A glutamate stood out from a helix of our target, a negative charge in an arginine-rich protein, with a loop of proline and valine close by. That target was the UPF0102 protein GCM10011342_25150 from Alphaproteobacteria, possibly just one domain of it, and our binder was a nanobody. Every structure and binding effect you will hear about came from calculation rather than experiment.

Here is the target sequence: MPARLTRQQAERRGRLAESIAALLLRLKGYRILAMRYKARGGEVDIVASRAGILVFVEVKARASHEAGITAVTAQARQRIAVAAERFISHKRLHPVPACRYDLITVRHLTPRHHKNAWRAGD

And here is the starting nanobody: QVQLQESGGGLVQPGGSLRLSCAASGSTSGIFAMGWYRQVPGKERELVATILSAGLPLFADSARGRFTISRGNAKNTVYLQMNNLKPEDTAVYYCWSRDNSPSGRETWGQGTQVTVSS

Here is the predicted structure of the unmutated complex.
Amino acid sequence: MPARLTRQQAERRGRLAESIAALLLRLKGYRILAMRYKARGGEVDIVASRAGILVFVEVKARASHEAGITAVTAQARQRIAVAAERFISHKRLHPVPACRYDLITVRHLTPRHHKNAWRAGD
Amino acid sequence: QVQLQESGGGLVQPGGSLRLSCAASGSTSGIFAMGWYRQVPGKERELVATILSAGLPLFADSARGRFTISRGNAKNTVYLQMNNLKPEDTAVYYCWSRDNSPSGRETWGQGTQVTVSS
Repeated sequence: MPARLTRQQAERRGRLAESIAALLLRLKGYRILAMRYKARGGEVDIVASRAGILVFVEVKARASHEAGITAVTAQARQRIAVAAERFISHKRLHPVPACRYDLITVRHLTPRHHKNAWRAGD
Repeated sequence: QVQLQESGGGLVQPGGSLRLSCAASGSTSGIFAMGWYRQVPGKERELVATILSAGLPLFADSARGRFTISRGNAKNTVYLQMNNLKPEDTAVYYCWSRDNSPSGRETWGQGTQVTVSS
């Protein structure tokens, strides 16, 4: 078999990784506000909050944590930022809360949480 | 740290207009959101309008349709255009901002008086 996953296998790995990430966040005391949030011009895997900070989390399942980190391109970060602002607007949040962008990489079902992986406007 | 400088307040007749401006200065990692709140003596500070870096606004119901909010080219300035002003709009108007830092630092201006009276 080729080393790369089929489309169906990649989709299933992605969904499992998102479930693992959500569980990790809950165990760390985060409240999950949305999963697979989509808005015009953007999307983000998880929207969570803790201690008054709104956190937008991207999840990458890869063969290594390093490959997961490099998988978050500038274009992906821009799309996540669009989704974040749409979420804030849709929920009519005021004052606009502090926001953070996190990455969770998953290697062989083992998650690693990278807080503050980038800033808005990167 | 961020400092906010408000301008444009004053006395105006009912039905009139005012434009408030707020400029952010100082050391920042960028400004994510800016906006305006107002306070009448003896009452809590209330939302008037906020605007995100992409230009998405949020208005209080009392401001909808009469007020508009915008950010300047560098996104460190916010403007509030207030039209068809009513005596109930009389208040101190405060500029507010949230920066892009990990803690999302909040800053308030000193306030500018808006008085709507005949």

I will number residues sequentially along each chain, without an antibody numbering scheme. The glutamate was the target's Glu85, and the nanobody's CDR2 lay along its helix. The binder's Phe32, Leu52 and Trp96 gathered around the target's Val96, while CDR3 reached toward the target's C-terminal tail. A script chose the replacements, and each mutant was compared with the best so far, which I will call the working design.

## Mutant 1: N100Q

We began in CDR3, where the binder's Asn100 only grazed Arg119 and Ala120 in the target's tail. N100Q was predicted to improve binding, and it became the working design.

Gln100 rested against both residues and hydrogen-bonded to the backbone of Ala120. Nearby, the binder's Ser101 gained a backbone hydrogen bond with the target's Cys99. Glutamine carries the same amide as asparagine on a chain one carbon longer, so extra reach was the likely benefit.

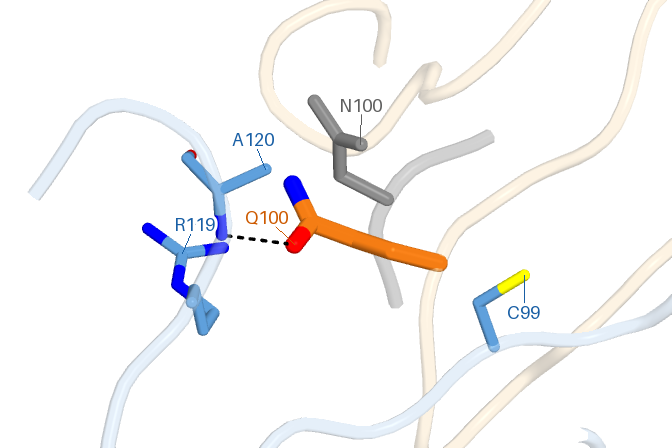
N100Q is shown near the target's Cys99, Arg119 and Ala120, with the old side chain gray, the new one orange and target residues blue. In every panel, a dashed line is a polar contact in that particular model; only those that persist from model to model count as bonds in the text.

## Mutant 2: L56K

In CDR2, the binder's Leu56 leaned on Glu85 and Arg86 of the target helix. With L56K, predicted binding was essentially unchanged, and we kept the leucine.

Lys56 lay against the target's Glu85 and Ser89 and made a backbone hydrogen bond to Glu85, but it also brought a positive charge close to Arg86. Those gains and that repulsion may have cancelled.

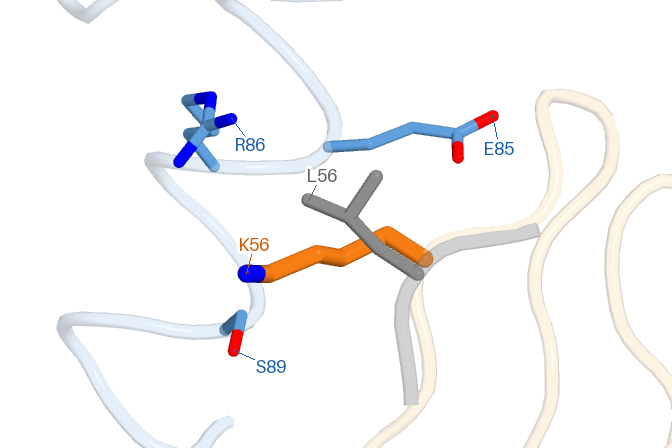
L56K is shown beside the target's Glu85, Arg86 and Ser89.

## Mutant 3: F32L

The binder's Phe32, in CDR1, nestled among the target's Ile88, Val96, Cys99 and Ala120. F32L was expected to be a much weaker binder and was set aside.

Leu32 kept Val96 and Cys99 and picked up Glu85, but let go of Ile88 and Ala120. The hydrogen bond from the binder's Gln100 to the tail also disappeared. Leucine is hydrophobic too, but it was probably too small to span this patch as the ring had.

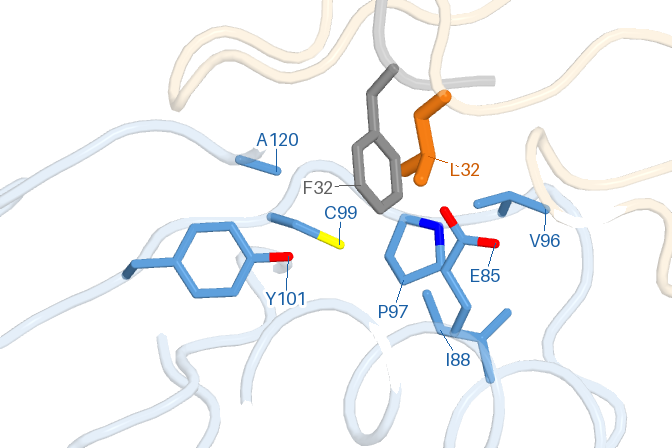
F32L is shown among target residues including Ile88, Val96, Cys99 and Ala120.

## Mutant 4: L58P+Q100L

Here two binder residues changed together: Leu58 in CDR2, which lay against the target's Arg92, and Gln100, which held Arg119 and Ala120. The calculation strongly disfavored the pair, so the working design stayed.

No reliable binding arrangement emerged. Proline could have distorted the CDR2 backbone, and leucine lacks the amide that had bonded to the tail, but we could not separate the two effects.

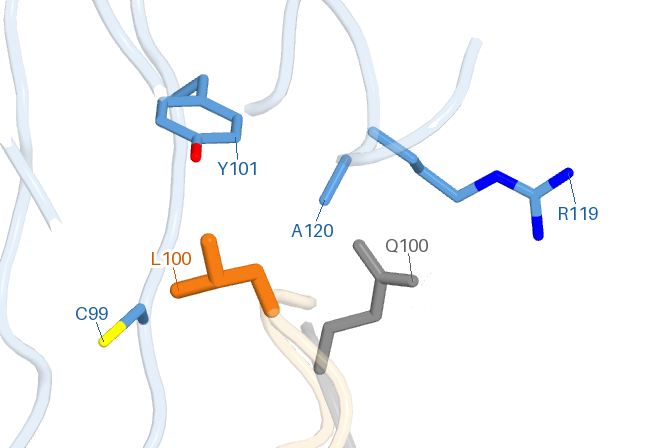
Q100L is shown near the target's Cys99, Tyr101, Arg119 and Ala120.

## Mutant 5: R98T+S101G

Both replacements fell in CDR3. The binder's Arg98 hydrogen-bonded to the backbone of the target's Val96 and lay on Pro97, while its Ser101 bonded to the backbone of Cys99 and touched the target's Arg100. R98T+S101G was predicted to destabilize the complex severely, and we dropped it.

The nanobody settled in a different orientation, where Thr98 had no lasting contact and Gly101 just brushed the target's Ser19. Removing two hydrogen-bonding side chains at once may have left CDR3 without an anchor.

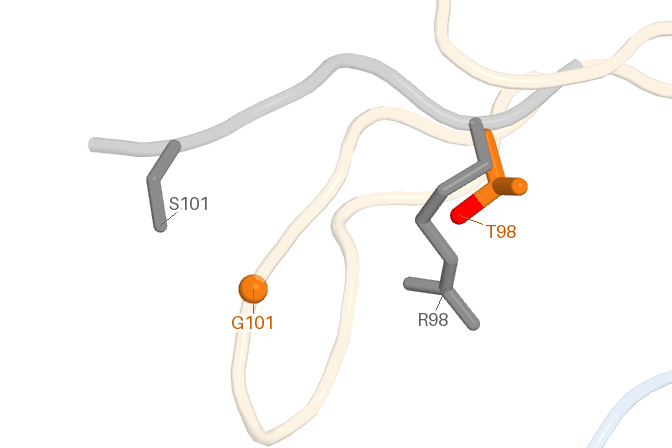
R98T+S101G is shown with the old binder laid onto the new pose and no target residue close enough to draw.

## Mutant 6: G104V

Further along CDR3, the binder's Gly104 had only a glancing contact with the target's Ala98. G104V was predicted to bind far more weakly, so the glycine stayed.

Val104 found no steady partner, and the binder's Ser101 lost its backbone-to-backbone bond with the target's Cys99. Glycine can adopt backbone angles that valine resists, so I suspect its job was to shape the loop.

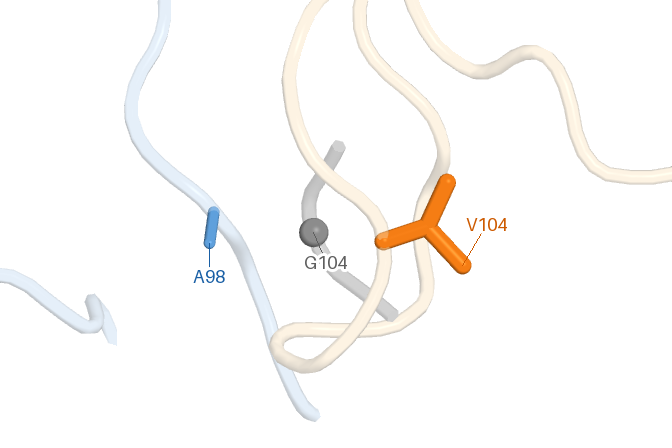
G104V is shown beside the target's Ala98.

## Mutant 7: W96L+S101G

The binder's Trp96, at the base of CDR3, covered the target's Pro95 and Val96, and Ser101 was bonded to the target's Cys99. Replacing both was predicted to impair binding greatly, and neither change was kept.

The modelling could not place this nanobody with any confidence. Losing the broad tryptophan ring from a hydrophobic contact was a plausible cause, although the glycine may have contributed.

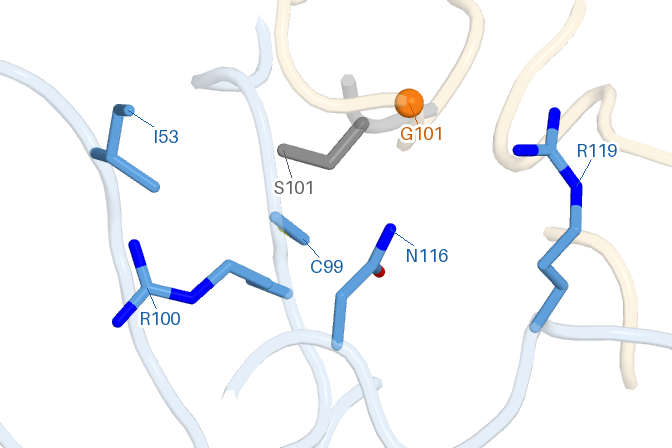
S101G is shown near the target's Ile53, Cys99, Arg100, Asn116 and Arg119.

## Mutant 8: A54R+Q100D

In CDR2, the binder's Ala54 offered a backbone hydrogen bond to the target's Glu85, while over in CDR3, Gln100 held the tail. A54R+Q100D was neither favored nor disfavored by the calculation, and we moved on without it.

Arg54 kept the backbone bond and stretched over the target's Ala81, Val82 and Glu85. Asp100 formed a salt bridge with the target's Arg119 and bonded to the backbone of Gly121, though the binder's Ser101 lost its backbone pairing with Cys99. Attractive new contacts had brought no net gain, perhaps because charged groups pay a price for leaving water.

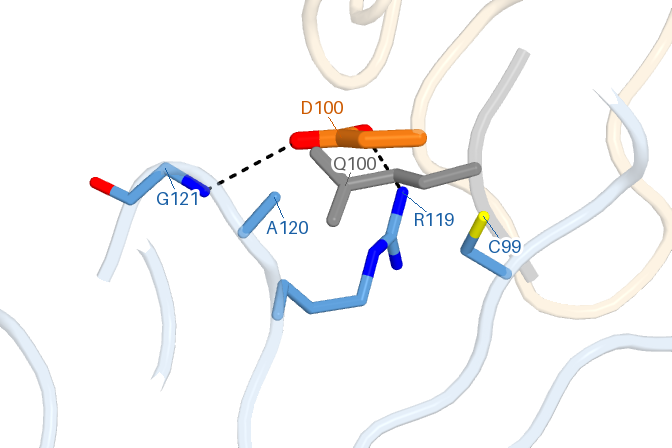
Q100D is shown near the target's Cys99, Arg119, Ala120 and Gly121.

## Mutant 9: L56V+E106Q

We returned to the binder's Leu56, on the target's Glu85 and Arg86, along with Glu106 in CDR3, which scarcely reached the target's Pro95. This mutant was predicted to bind more tightly and took over as the working design.

Val56 kept both helix contacts and added a backbone hydrogen bond to Glu85, while Gln106 stayed at the fringe. Elsewhere, the binder's Ser29 gained a bond to the target's Arg119, and Ser101 let go of Cys99. Compact valine may have seated CDR2 better, but lysine had made the same backbone bond without benefit, and the charge removed at 106 could also have mattered.

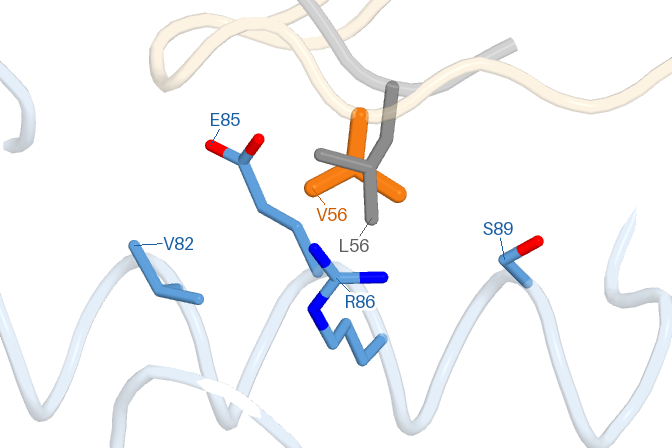
L56V is shown beside the target's Val82, Glu85, Arg86 and Ser89.

## Mutant 10: S101T

By now the binder's Ser101 had no consistent contact with the target. S101T left predicted binding about where it was, and serine was retained.

Thr101 found no partner either, so its extra methyl group presumably had little to help or hinder.

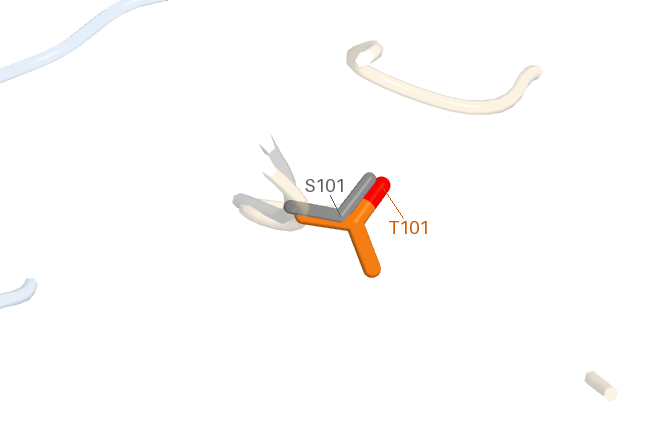
S101T is shown with no target residue close enough to draw.

## Mutant 11: P57E+R98N

The binder's Pro57, in CDR2, made a backbone hydrogen bond to the target's Ser89. Its Arg98 bonded to the backbone of the target's Val96 and lay across Val96 and Pro97. P57E+R98N was expected to be a stronger binder, and we carried both replacements forward.

Glu57 and Asn98 each preserved the old hydrogen bond, while the arginine's packing and the bond from the binder's Ser29 were lost. The contacts therefore did not explain the gain. Both changes made the nanobody more negative, which may have suited this arginine-rich target.

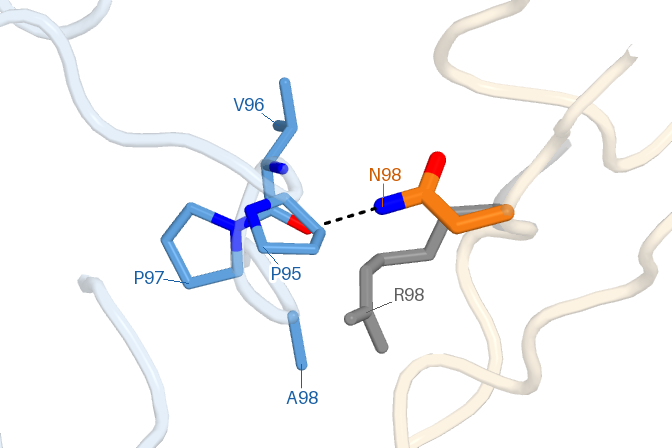
R98N is shown beside the target's Pro95, Val96, Pro97 and Ala98.

## Mutant 12: A54Y

The binder's Ala54 now touched the target's Ala81 and still bonded to Glu85 through its backbone. The calculation disfavored A54Y, so alanine remained.

Tyr54 reached widely, from the target's Gln78 and Val82 to Ala120 and Gly121, and kept its own bond to Glu85. But the binder's Gly55 and Val56 lost their backbone bonds to that glutamate. Accommodating the ring probably shifted the CDR2 turn. Size alone seemed an incomplete explanation, since flexible arginine had been tolerated here alongside Q100D.

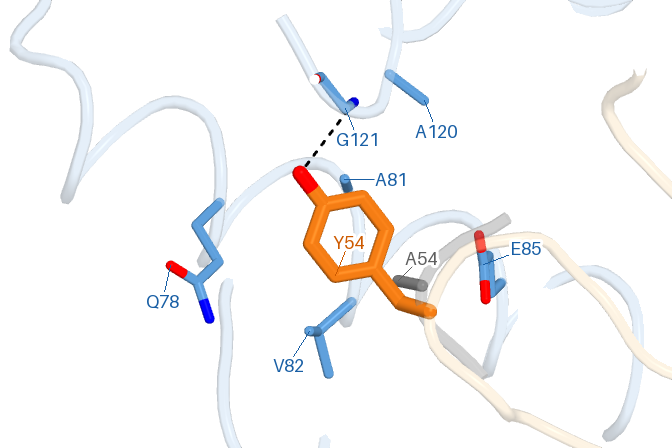
A54Y is shown among the target's Gln78, Ala81, Val82, Glu85, Ala120 and Gly121.

## Mutant 13: A54N+L58T

This pair changed the binder's Ala54, beside the target's Ala81 and Glu85, and Leu58, which rested on the target's Ser89 and Arg92. It was predicted to impair binding drastically and was discarded.

There was no trustworthy model of the complex to inspect. Both mutants that replaced Leu58 had now ended this way, which suggested that its nonpolar packing mattered, but each carried a second change.

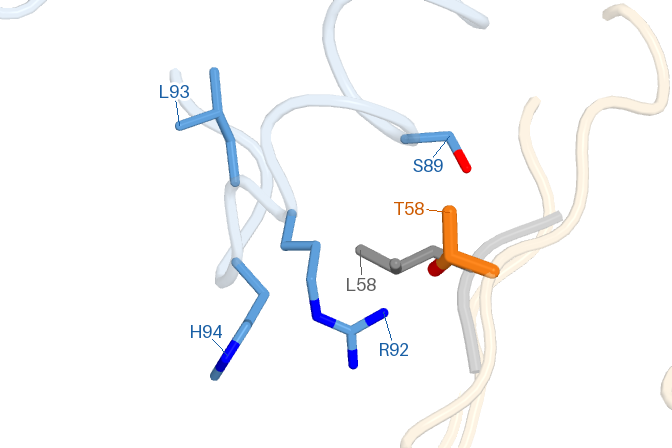
L58T is shown near the target's Ser89, Arg92, Leu93 and His94, with the mutant laid onto the earlier design's pose.

## Mutant 14: A54S+S101G

Again the binder's Ala54 changed at the helix, this time with Ser101, which lightly touched the target's Ala98. A54S+S101G was predicted to bind more weakly, leaving the working design in place.

Ser54 added a side-chain hydrogen bond to the target's Glu85, and Gly101 paired with the backbone of Cys99. Yet the binder's Gly55 and Val56 lost their bonds to Glu85, just as with tyrosine. That shared loss pointed to the turn, without clearing the glycine at 101.

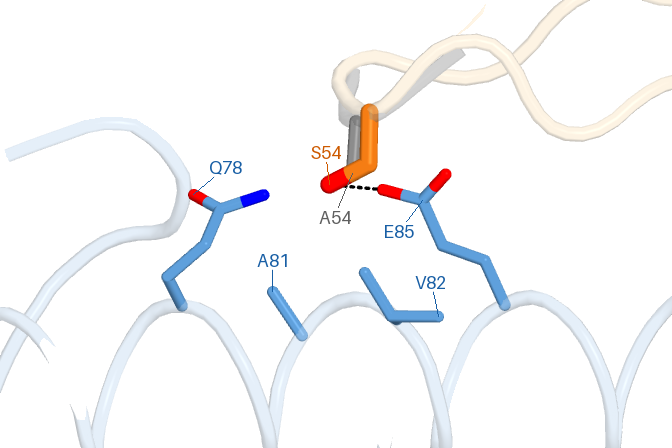
A54S is shown beside the target's Gln78, Ala81, Val82 and Glu85.

## Mutant 15: A54I+G55P

The binder's Ala54 and Gly55 both directed backbone hydrogen bonds at the target's Glu85. Replacing them was predicted to destabilize the complex greatly, and we kept the original turn.

The calculation found no convincing placement. Proline has no backbone NH to donate and is far more rigid than glycine, so it probably disrupted the turn, though the branched isoleucine may have shared the blame.

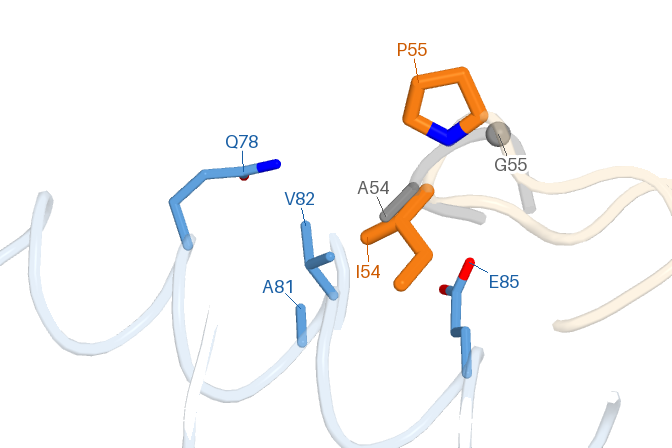
A54I+G55P is shown near the target's Gln78, Ala81, Val82 and Glu85, with the mutant laid onto the earlier design's pose.

## Mutant 16: N98Y+G104V

Back in CDR3, the binder's Asn98 bonded to the backbone of the target's Val96, and Gly104 skimmed the target's Ala98. This combination was expected to be a far weaker binder and was not adopted.

Tyr98 lay on the target's Val96 and Pro97 and bonded to the backbone of Pro97 and Ala98, while Val104 pressed on Ala98. Meanwhile, the binder's Ala33 and Leu52 lost Val96, and its Tyr37 lost Pro95. The added bulk may have pried the central contacts apart. Since G104V alone had been strongly disfavored, tyrosine's share was unclear.

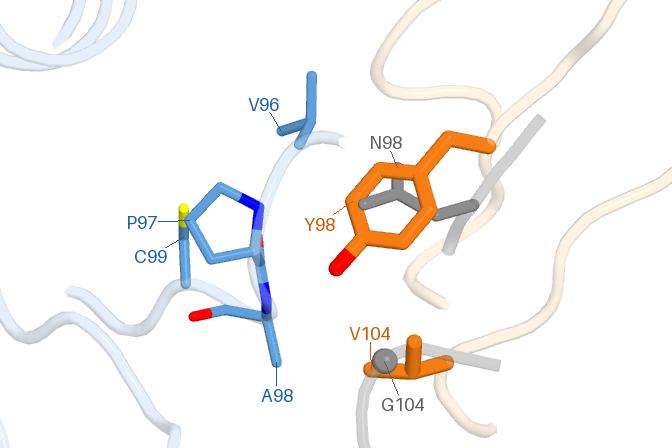
N98Y+G104V is shown beside the target's Val96, Pro97, Ala98 and Cys99.

## Mutant 17: F32L+S101A

The binder's Phe32 still spanned the target's Ile88, Val96, Cys99 and Ala120, and Ser101 made only slight contact with Ala98. F32L+S101A was disfavored by the calculation, so the working design stood.

Ala101 gained backbone bonds to the target's Cys99 and Arg119, but Leu32 again gave up Ile88 and Ala120. The new bonds apparently could not make up for the missing ring.

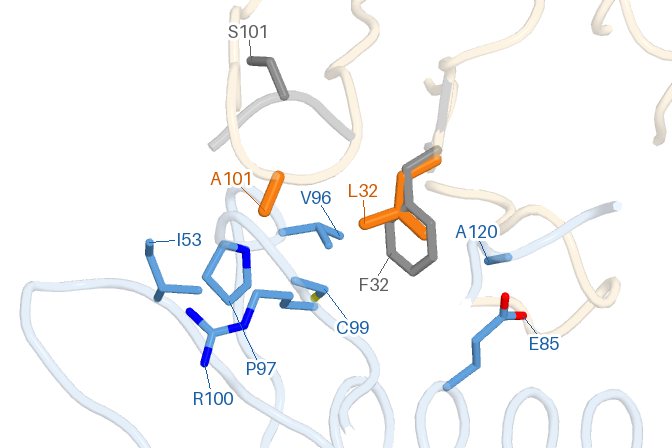
F32L+S101A is shown among target residues including Val96, Cys99, Arg100 and Ala120.

## Where this left us

The best design overall was mutant 11, carrying L56V+P57E+R98N+N100Q+E106Q. It was predicted to bind far more tightly than the starting nanobody, with a confidently modelled interface.

Here is its sequence: QVQLQESGGGLVQPGGSLRLSCAASGSTSGIFAMGWYRQVPGKERELVATILSAGVELFADSARGRFTISRGNAKNTVYLQMNNLKPEDTAVYYCWSNDQSPSGRQTWGQGTQVTVSS

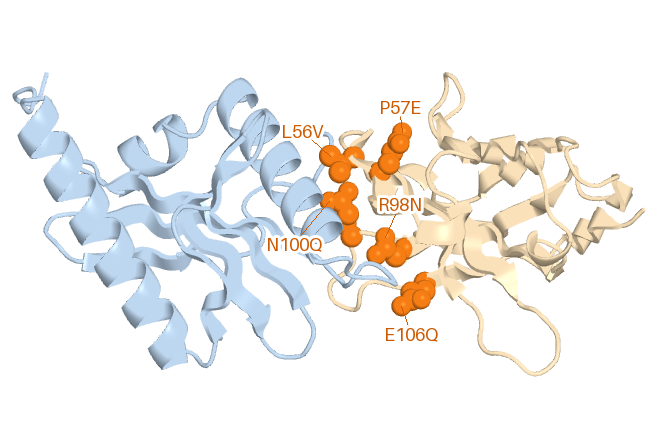
The whole final complex is shown with the target pale blue, the binder pale orange and the side chains that differ from the start as orange spheres.

So what did this target want? The predictions favored a hydrophobic center, with the binder's Phe32, Ala33, Leu52 and Trp96 around the target's Val96, and its Tyr37 and Leu47 against Pro95 and His94. The clearest evidence was for an aromatic ring at 32.

They also favored a CDR2 turn that presented the backbone of binder residues 53 to 56 to the target's Glu85, with alanine at 54, glycine at 55 and a compact valine at 56. Beside it, the binder's Leu58 packed against the target's Arg92, and Asp61 formed a salt bridge with that arginine. In CDR3, the preferred design used amides to reach the target's backbone, Asn98 for Val96 and Gln100 for Ala120, and kept glycine at 104. The preferences for Val56, Glu57, Asn98 and Gln106 rested on paired replacements, so they were less certain.

The predictions argued against shrinking the central aromatics, putting proline at 55 or 58, adding bulk at 104, or winning new side-chain contacts at the expense of the backbone bonds to the target's Glu85.